Scientist: I have two sequences here, and I want to know what makes a binder better against this target.
Target, Mini-ribonuclease 3 from Bacillota, possibly one domain of it: MSGFPPIFGPYGHPEQYPPLALAYLGDAVYELYVREWLLHQGGRRPGALHRAATGYVRAHSQAEALRALLPELTEVEAEVARRGRNAKPRHSVRGADRAEYALATGFEALVGFLYLRGDWQRLQAVLARAVQAAGGEPPAAGPANGEAPMGPSPPDPGAGDP
Starting binder, a 71-residue minibinder: QSIAWYERELAKIQQKAEEAAKQGNEEAKEFLKYLKEEGGSGYPFNIEFSDEELKAFAEEALKRFEEIFGQ

In silico complex, binder last:
């Protein structure tokens, strides 16, 4: 069962949208995912949540995410990312920043495409991998993570409440 | 083969070579040096390559990978 839209779908041919339109949407989708993932982890104040989220959504991190994803993409997914990467850059982008911007736009186009396609399971897998590639903890998935809590300790020891 | 296909294949062989290099494979380390020197960056290819340059680079890299790893 899909837990999430696309909100206004279904979309029959999301790969036919302009790459920059896909990237426009993907920027928002990835931001939402990162913010919820960080909130889900707990233990951070709002200012720390904002700073942490910025570290995952900035162009450098998105470029590294696409680099890590590329060997795992299907041909259609890779072509969407390539079109986003090759979308006409603004002339203000230069040098090494051009490469990061291009790759980041490719990553965002991929995300927007997957969102419109409505394949929630694939979208979540791609976003989790992207967060991992950017240096985050792997999302809680699979038996190793679910069993990582050491056999639970007894209830609290009772002393030392602050 | 589409250009995206070549790009994916380069990324796949880079990933495999990185795994082998972590385990001490010296040929994998040399192959990664080749990819970096000929492809330009830590990404498996220079994104400023023309399609023809990318195809030529990818075909040579895939050939060398097969000679080293038999894949």
């Amino acid at each position: 069962m899909s837990g999430f839209p696309p909100i206004f779908g279904p979309y029959g041919h999301p790969e036919q949208y302009p790459p920059l339109a896909l990237a426009y949407l993907g920027d928002a989708v990835y931001e939402l995912y990162v913010r919820e993932w960080l909130l889900h982890q707990g233990g951070r104040r709002p200012g720390a949540l904002h700073r942490a989220a910025t570290g995952y959504v900035r162009a450098h991190s998105q470029a590294e995410a696409l680099r890590a994803l590329l060997p795992e993409l299907t041909e259609v997914e890779a072509e969407v990312a390539r079109r986003g990467r090759n979308a006409k850059p603004r002339h203000s982008v230069r040098g090494a920043d051009r490469a990061e911007y291009a790759l980041a736009t490719g990553f965002e186009a991929l995300v927007g495409f997957l969102y419109l396609r409505g394949d929630w399971q694939r979208l979540q897998a791609v976003l989790a991998r992207a967060v991992q590639a950017a240096g985050g903890e792997p999302p809680a998935a699979g038996p190793a993570n679910g069993e990582a809590p050491m056999g639970p300790s007894p209830p609290d020891p009772g002393a030392g409440d602050p | 083969q589409s250009i995206a296909w070549y790009e994916r294949e380069l990324a796949k062989i880079q990933q495999k070579a990185e795994e082998a290099a972590k385990q001490g494979n010296e040929e994998a380390k040399e192959f990664l040096k080749y990819l970096k020197e000929e492809g330009g960056s830590g990404y498996p290819f220079n994104i400023e390559f023309s399609d023809e340059e990318l195809k030529a680079f990818a075909e040579e890299a895939l050939k060398r990978f097969e000679e080293i790893f038999g894949q």
What does the site look like?

Colleague: It's a greasy patch ringed by charge. The target's Leu70, Pro71, Leu73, Ala78, Ala99 and Leu103 offer oily surface. Its Arg67, Arg82, Arg85 and Arg98 bring positive charge, and its Glu75 and Glu79 bring negative charge. The binder lays its first helix and a later loop across this patch. Structures and outcomes here are all computed, not measured, so whether any design really binds is unknown.

Scientist: Start with Ser41Pro, in the binder's loop. Could you give me your best estimate of whether it strengthens, weakens or preserves binding?

Colleague: Ser41 has no steady contact with the target. The edit weakens binding by a wide margin, by this estimate, so the starting design stays the baseline. The model can't place this candidate on the target with any certainty, so there are no new contacts to read, and the old ones don't explain the drop.

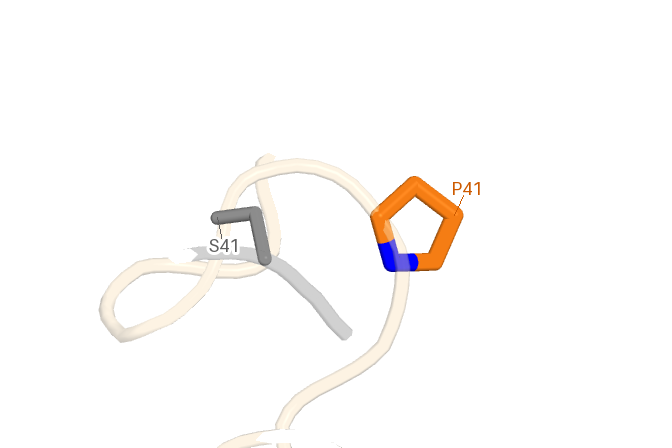
Close-up of Ser41Pro, old side chain gray and new one orange, laid onto the earlier design's pose; target residues are blue in these close-ups, but none is near enough to be drawn here. Only one of the repeated predictions is pictured each time, with dashes for its possible hydrogen bonds; the text follows the consensus of the predictions, so the two can differ.

Scientist: Next is Gln14Ala, on the binder's first helix. Gln14 only grazes the target's Arg67. Is the candidate predicted to bind more strongly?

Colleague: Yes, it is predicted to bind more strongly, and it becomes the baseline. Ala14 has no steady contact of its own. Elsewhere, the binder's Tyr43 gives up its packing on the target's Arg67, Leu70 and Leu103, and its backbone now hydrogen-bonds to Arg67. That isn't an obvious improvement, so the contacts don't account for the gain.

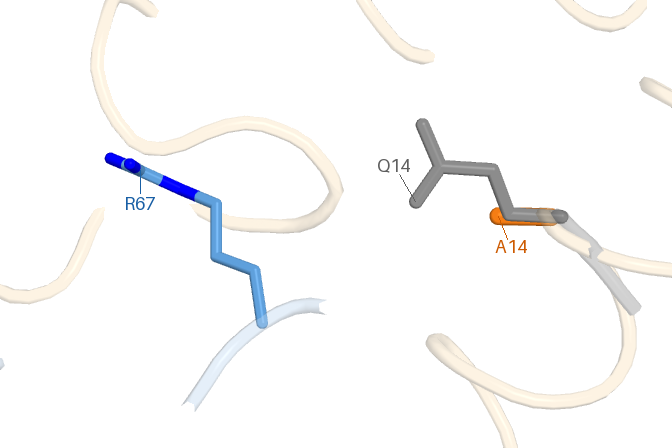
Close-up of Gln14Ala, with the target's Arg67.

Scientist: Now Arg8Leu, on the same helix. Does binding go down after this edit?

Colleague: Arg8 has plenty to lose. It packs on the target's Leu70, Leu73, Thr74, Glu75 and Ala78, its side chain hydrogen-bonds to the backbone of Leu73, and it forms a salt bridge with Glu75. Even so, predicted binding goes up instead, and this is the new baseline. Leu8 packs on Leu70, Leu73 and Glu75, while the binder's Glu7 loses a salt bridge with the target's Arg82. The likely reason is that an oily side chain suits the leucines here better than a charged one.

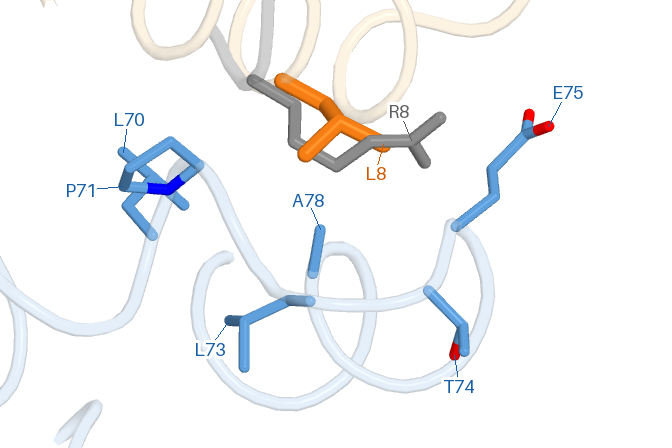
Close-up of Arg8Leu, with the target's Leu70, Pro71, Leu73, Thr74, Glu75 and Ala78.

Scientist: Trp5Tyr, also on helix 1. Trp5 packs on the target's Glu75. How does the candidate stack up against the baseline?

Colleague: Behind it, in the prediction, so the baseline holds. Tyr5 hardly reaches Glu75. Tyrosine's smaller ring probably covers less of the target.

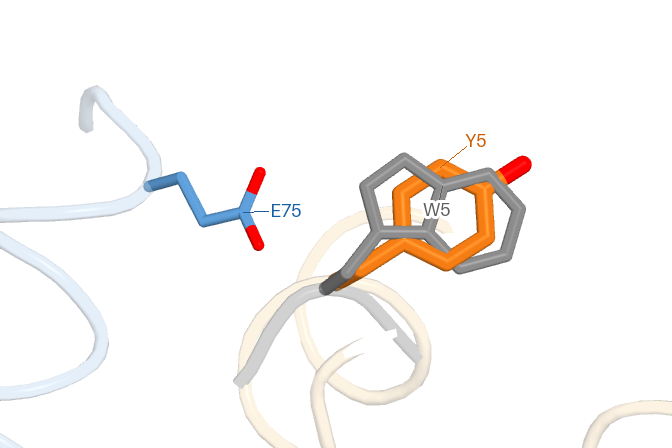
Close-up of Trp5Tyr, with the target's Glu75.

Scientist: Here four edits come together: Ala4Pro, Glu7Ser, Phe45Leu and Asp51Glu. Is binding preserved?

Colleague: In the baseline, Ala4 packs on the target's Ala78 and Glu79. Glu7 packs on Arg82 and forms a salt bridge with Arg85, Phe45 packs on Leu70, and Asp51 just brushes Arg82. Binding isn't preserved: it's predicted to be greatly reduced, and the baseline stays. The model finds no trustworthy placement, so the new contacts are unknown. Losing Glu7's charge beside two arginines may contribute, but nothing here separates the four.

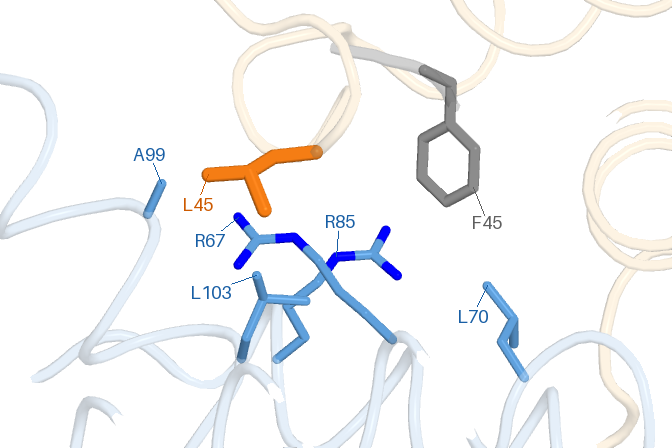
Close-up of Phe45Leu, laid onto the earlier design's pose, with the target's Arg67, Leu70, Arg85, Ala99 and Leu103.

Scientist: Another group, all on helix 1: Ala4Val, Ala11Gly, Lys12Arg and Gln15Val. Ala4 sits on the target's Ala78 and Glu79, Ala11 on Leu70 and Pro71, and both Lys12 and Gln15 on Pro71. Does the set strengthen, weaken or preserve binding?

Colleague: It weakens binding, by this estimate, and the baseline is unchanged. Val4 keeps its contacts and adds the target's Arg82, and Val15 still packs on Pro71. Gly11 and Arg12 barely meet their old partners. Elsewhere, the binder's Pro44 gains packing on Leu70, while Ser2 loses a hydrogen bond to Glu75 and Phe45 comes off Leu70. Glycine has no side chain to fill the space at position 11, which may be part of it, but the edits can't be told apart.

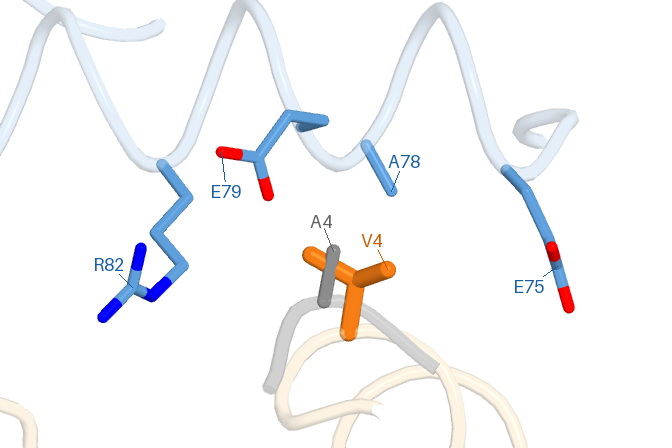
Close-up of Ala4Val, with the target's Glu75, Ala78, Glu79 and Arg82.

Scientist: Glu48Arg, in the loop. Glu48 forms a salt bridge with the target's Arg98. Is the candidate predicted to bind more strongly?

Colleague: No, it's predicted to bind much more weakly, so the baseline stands. Arg48 has no steady contact. The edit swaps an attraction for a likely repulsion between two positive charges.

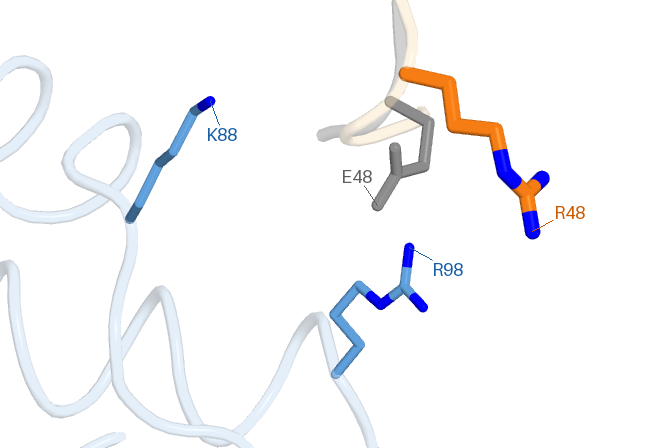
Close-up of Glu48Arg, with the target's Lys88 and Arg98.

Scientist: The same edit appears in a group: Trp5Phe, Glu7Asp, Gln15Met and Glu48Arg. Does binding go down with all four?

Colleague: The old contacts are Trp5 on the target's Glu75, Glu7 on Arg82 with a salt bridge to Arg85, Gln15 on Pro71, and Glu48 in its salt bridge with Arg98. Yes, predicted binding goes down, and by a lot; the baseline remains. Phe5 scarcely touches Glu75, Asp7 keeps only the salt bridge, and Met15 still packs on Pro71. Arg48 now sits near Arg98 with the same charge. The binder's Phe45 gains Leu103 and its Ile47 gains Arg98, without rescuing the design. Glu48Arg is enough to cause a large predicted loss by itself, so it probably matters here too.

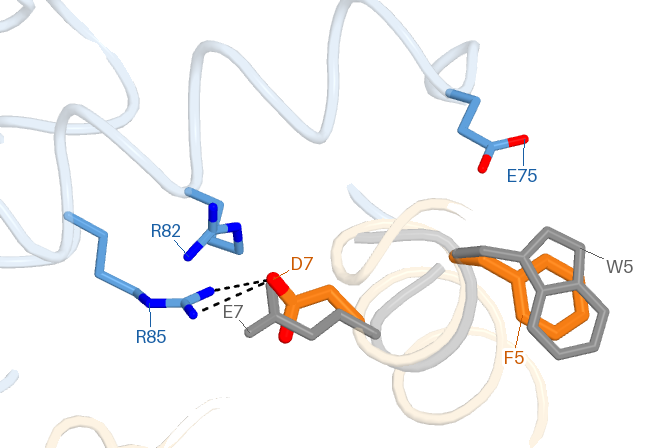
Close-up of Trp5Phe and Glu7Asp, with the target's Glu75, Arg82 and Arg85.

Scientist: Ile47Tyr, in the loop. Ile47 packs on the target's Arg85 and Ala99. How does it compare with the baseline?

Colleague: It falls behind in the prediction, and the baseline is kept. Tyr47 hydrogen-bonds to the target's Arg67 and packs on Arg85 and Leu103, but no longer on Ala99. The new contacts look reasonable, so they don't explain the loss; the larger ring may simply fit less well.

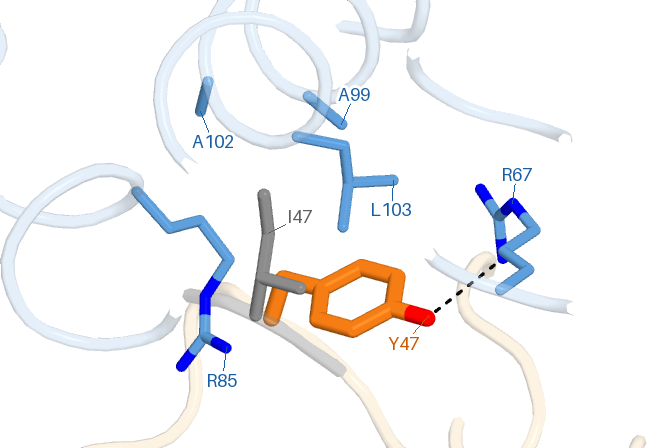
Close-up of Ile47Tyr, with the target's Arg67, Arg85, Ala99, Ala102 and Leu103.

Scientist: Lys12Tyr, back on helix 1, where Lys12 packs on the target's Pro71. Is binding preserved?

Colleague: No, it's sharply reduced in the prediction, and the baseline doesn't move. The model can't settle on a placement for this candidate, so the contacts offer no explanation.

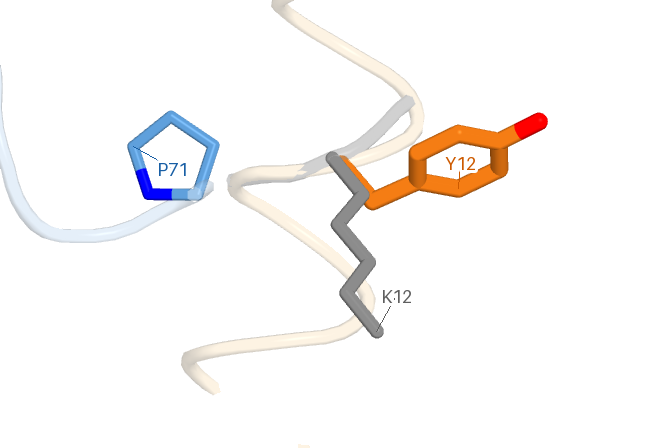
Close-up of Lys12Tyr, laid onto the earlier design's pose, with the target's Pro71.

Scientist: Glu7Asp on its own keeps the negative charge. What's your best estimate: stronger, weaker or the same?

Colleague: Glu7 both packs on the target's Arg82 and forms a salt bridge with Arg85. The edit makes binding weaker, by this estimate, so the baseline stays. Asp7 holds the salt bridge but loses the packing. Aspartate is shorter, which probably costs it that second contact.

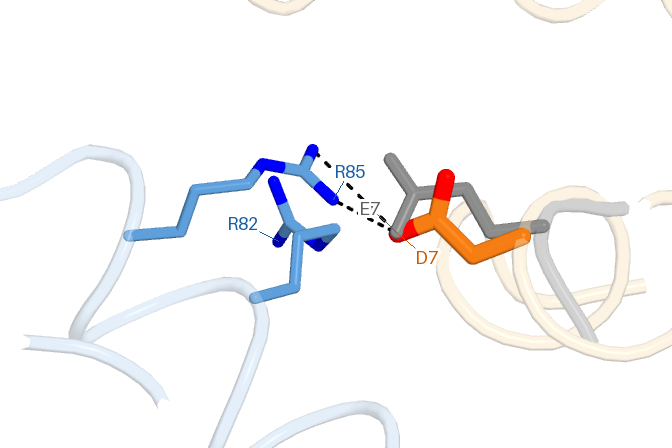
Close-up of Glu7Asp, with the target's Arg82 and Arg85.

Scientist: A group again: Ala4Leu, Glu7Ser, Phe45His and Asp51Glu. Is this candidate predicted to bind more strongly?

Colleague: The old contacts are Ala4 on the target's Ala78 and Glu79, Glu7 on Arg82 and Arg85, Phe45 on Leu70, and Asp51 lightly on Arg82. No, it's predicted to bind far more weakly, and the baseline is retained. No reliable placement comes out, so the contacts can't show which edit does the damage.

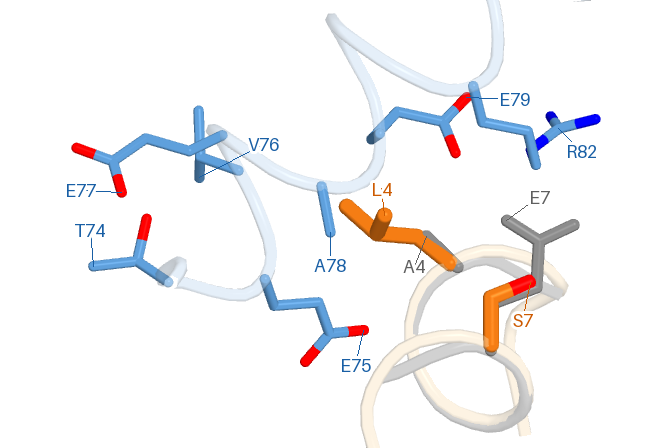
Close-up of Ala4Leu and Glu7Ser, laid onto the earlier design's pose, with the target's Thr74, Glu75, Val76, Glu77, Ala78, Glu79 and Arg82.

Scientist: Ala11Ile puts a bigger oily side chain against the target's Leu70 and Pro71, where Ala11 already packs. Does binding go down?

Colleague: Yes, predicted binding drops a long way, and the baseline stays put. Ile11 still packs on both residues, but the binder's Lys12 comes off Pro71 and its Phe45 comes off Leu70. The extra bulk probably disturbs its neighbors' fit.

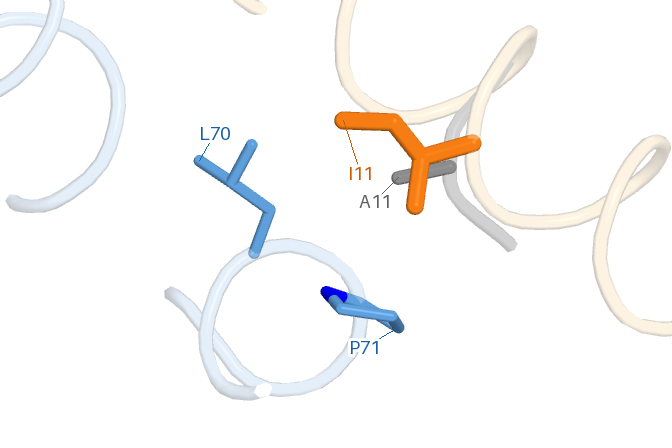
Close-up of Ala11Ile, with the target's Leu70 and Pro71.

Scientist: Ile3Gln, near the start of helix 1. Ile3 packs on the target's Arg82. Where does the candidate land against the baseline?

Colleague: Behind it, by the prediction, so nothing carries forward. Gln3 only skims Arg82. A polar side chain probably makes a poorer cover there than an oily one.

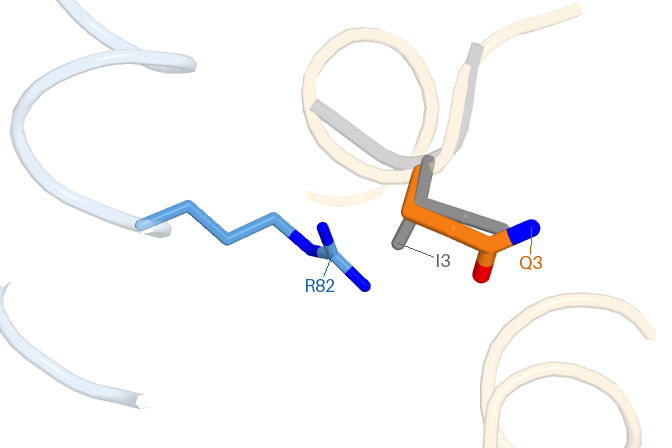
Close-up of Ile3Gln, with the target's Arg82.

Scientist: Phe45Leu came up earlier in a group. Taken alone, with Phe45 packing on the target's Leu70, is binding preserved?

Colleague: No, it's predicted to be much reduced, and the baseline holds. Leu45 packs on the target's Leu70 and also Leu103, and the binder's Ile47 picks up Arg98. The contacts look richer, so they don't explain the loss. The missing aromatic ring is the natural suspect.

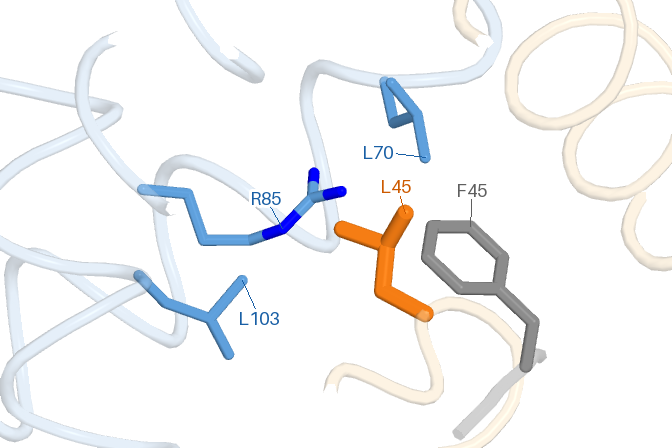
Close-up of Phe45Leu, with the target's Leu70, Arg85 and Leu103.

Scientist: Tyr43Arg, in the same loop. Tyr43's side chain only grazes the target's Arg67. Strengthens, weakens or preserves?

Colleague: It weakens binding greatly, by this estimate, and the baseline survives. Arg43 packs on Arg67, so there is more contact, but it sets two positive charges side by side, which is probably unfavorable.

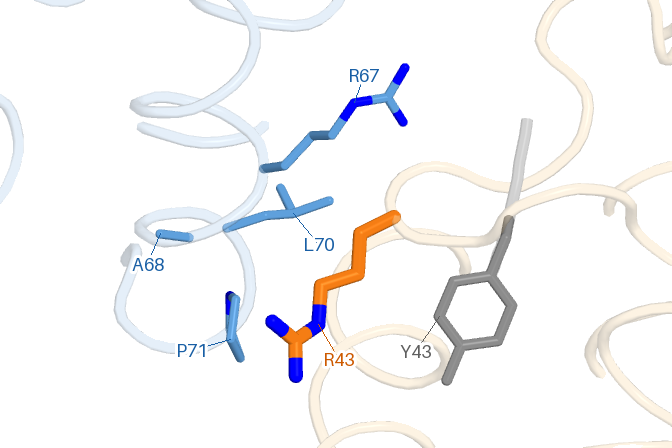
Close-up of Tyr43Arg, the old binder laid onto the new pose, with the target's Arg67, Ala68, Leu70 and Pro71.

Scientist: Four on helix 1: Ala4Ser, Trp5Tyr, Leu8Arg and Gln15Lys. Does the prediction favor this candidate?

Colleague: In the baseline, Ala4 packs on the target's Ala78 and Glu79, Trp5 on Glu75, Leu8 on Leu70, Leu73 and Glu75, and Gln15 on Pro71. No, this one is predicted to bind far more weakly, so the baseline stays. Ser4 packs on Ala78 and hydrogen-bonds to Glu79, and Lys15 keeps Pro71 and adds a salt bridge with Glu72. But Tyr5 has no steady contact, and Arg8 leaves both leucines for Thr74, Glu75 and Ala78. Trp5Tyr alone is predicted to hurt, and Leu8Arg reverses an edit that was predicted to help, so both may contribute.

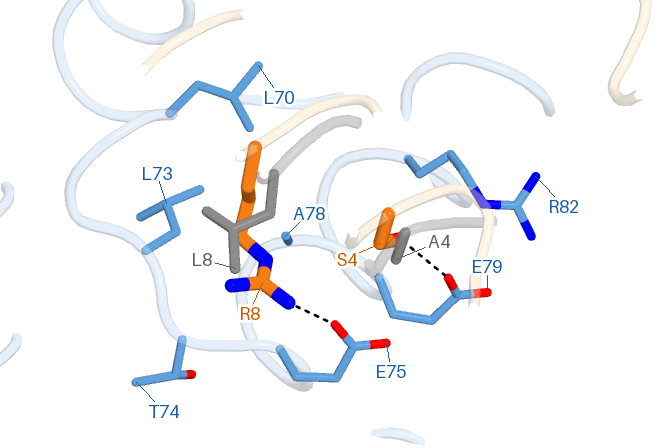
Close-up of Ala4Ser and Leu8Arg, with the target's Leu70, Leu73, Thr74, Glu75, Ala78, Glu79 and Arg82.

Scientist: Ile3Trp goes large and oily where Ile3 packs on the target's Arg82. Does binding go down?

Colleague: Yes, a long way down in the prediction, with the baseline unchanged. Trp3 still packs on Arg82, so the contact itself survives. The side chain is probably too big for the space.

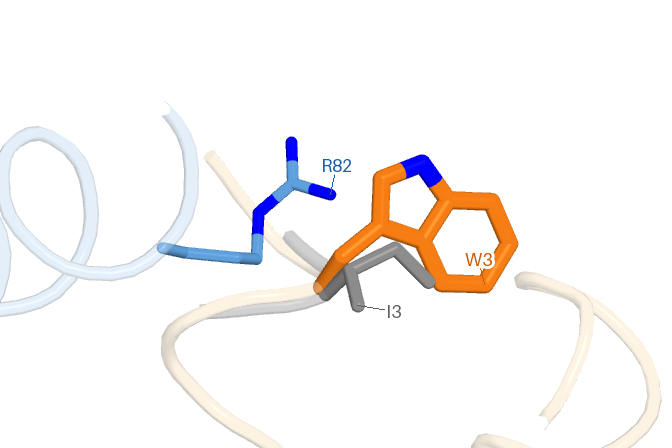
Close-up of Ile3Trp, with the target's Arg82.

Scientist: One more group: Gln15Ala, Gly39Ser, Ser41Pro and Glu48Asp. How does it stack up?

Colleague: Gln15 packs on the target's Pro71, Gly39 touches nothing steadily, Ser41 grazes Arg67, and Glu48 has its salt bridge with Arg98. The candidate is predicted to come out ahead, and it becomes the baseline. Ala15 and Asp48 keep their contacts, and Ser39 still has none. Pro41 packs on the target's Ala99, and its backbone hydrogen-bonds to Arg67. The binder's Pro44 gains Leu70 and its Ile47 gains Arg98. The fuller loop contact probably helps, but no single edit can take the credit. Ser41Pro alone looked poor on the starting design, so its effect may depend on its surroundings.

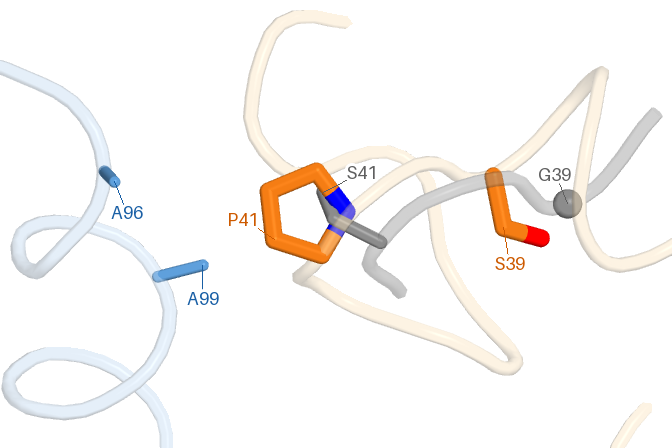
Close-up of Gly39Ser and Ser41Pro, with the target's Ala96 and Ala99.

Scientist: So which design is the overall best?

Colleague: This one, carrying Arg8Leu, Gln14Ala, Gln15Ala, Gly39Ser, Ser41Pro and Glu48Asp. It is predicted to bind far more strongly than the start, with a confidently modelled interface.
Best design: QSIAWYELELAKIAAKAEEAAKQGNEEAKEFLKYLKEESGPGYPFNIDFSDEELKAFAEEALKRFEEIFGQ

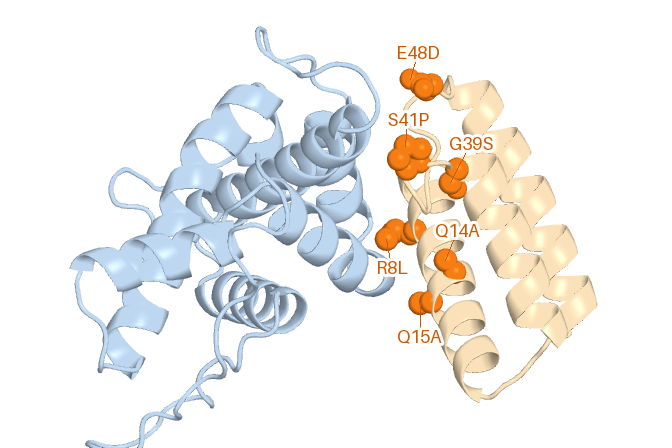
The whole final complex, target pale blue and binder pale orange, with the side chains that differ from the start as orange spheres.

Scientist: What does this target want from a binder, then?

Colleague: On helix 1, the predictions favor a snug, mostly oily face. Position 8 wants leucine rather than arginine against the target's Leu70 and Leu73. Position 11 wants alanine: isoleucine looks much worse, and glycine appears only in a weaker group. Position 3 wants isoleucine, neither polar glutamine nor bulky tryptophan. Position 5 wants tryptophan over tyrosine, and phenylalanine was seen only in a losing group. Lysine is the safe choice at 12, and alanine is acceptable at 15. Alanine at 4 is worth keeping, though its replacements were only tested in company.

Charge matters around the edge. Position 7 wants glutamate, long enough to pack on the target's Arg82 while pairing with Arg85. Position 48 wants a negative charge facing Arg98; aspartate sits in the best design, and arginine is predicted to be costly. In the loop, keep phenylalanine at 45, isoleucine at 47 and tyrosine at 43.

What to avoid is positive charge beside the target's arginines, and extra bulk where the fit is already close. More contacts don't guarantee a better prediction, as Phe45Leu and Tyr43Arg show. Proline at 41 is promising only in the company it kept here.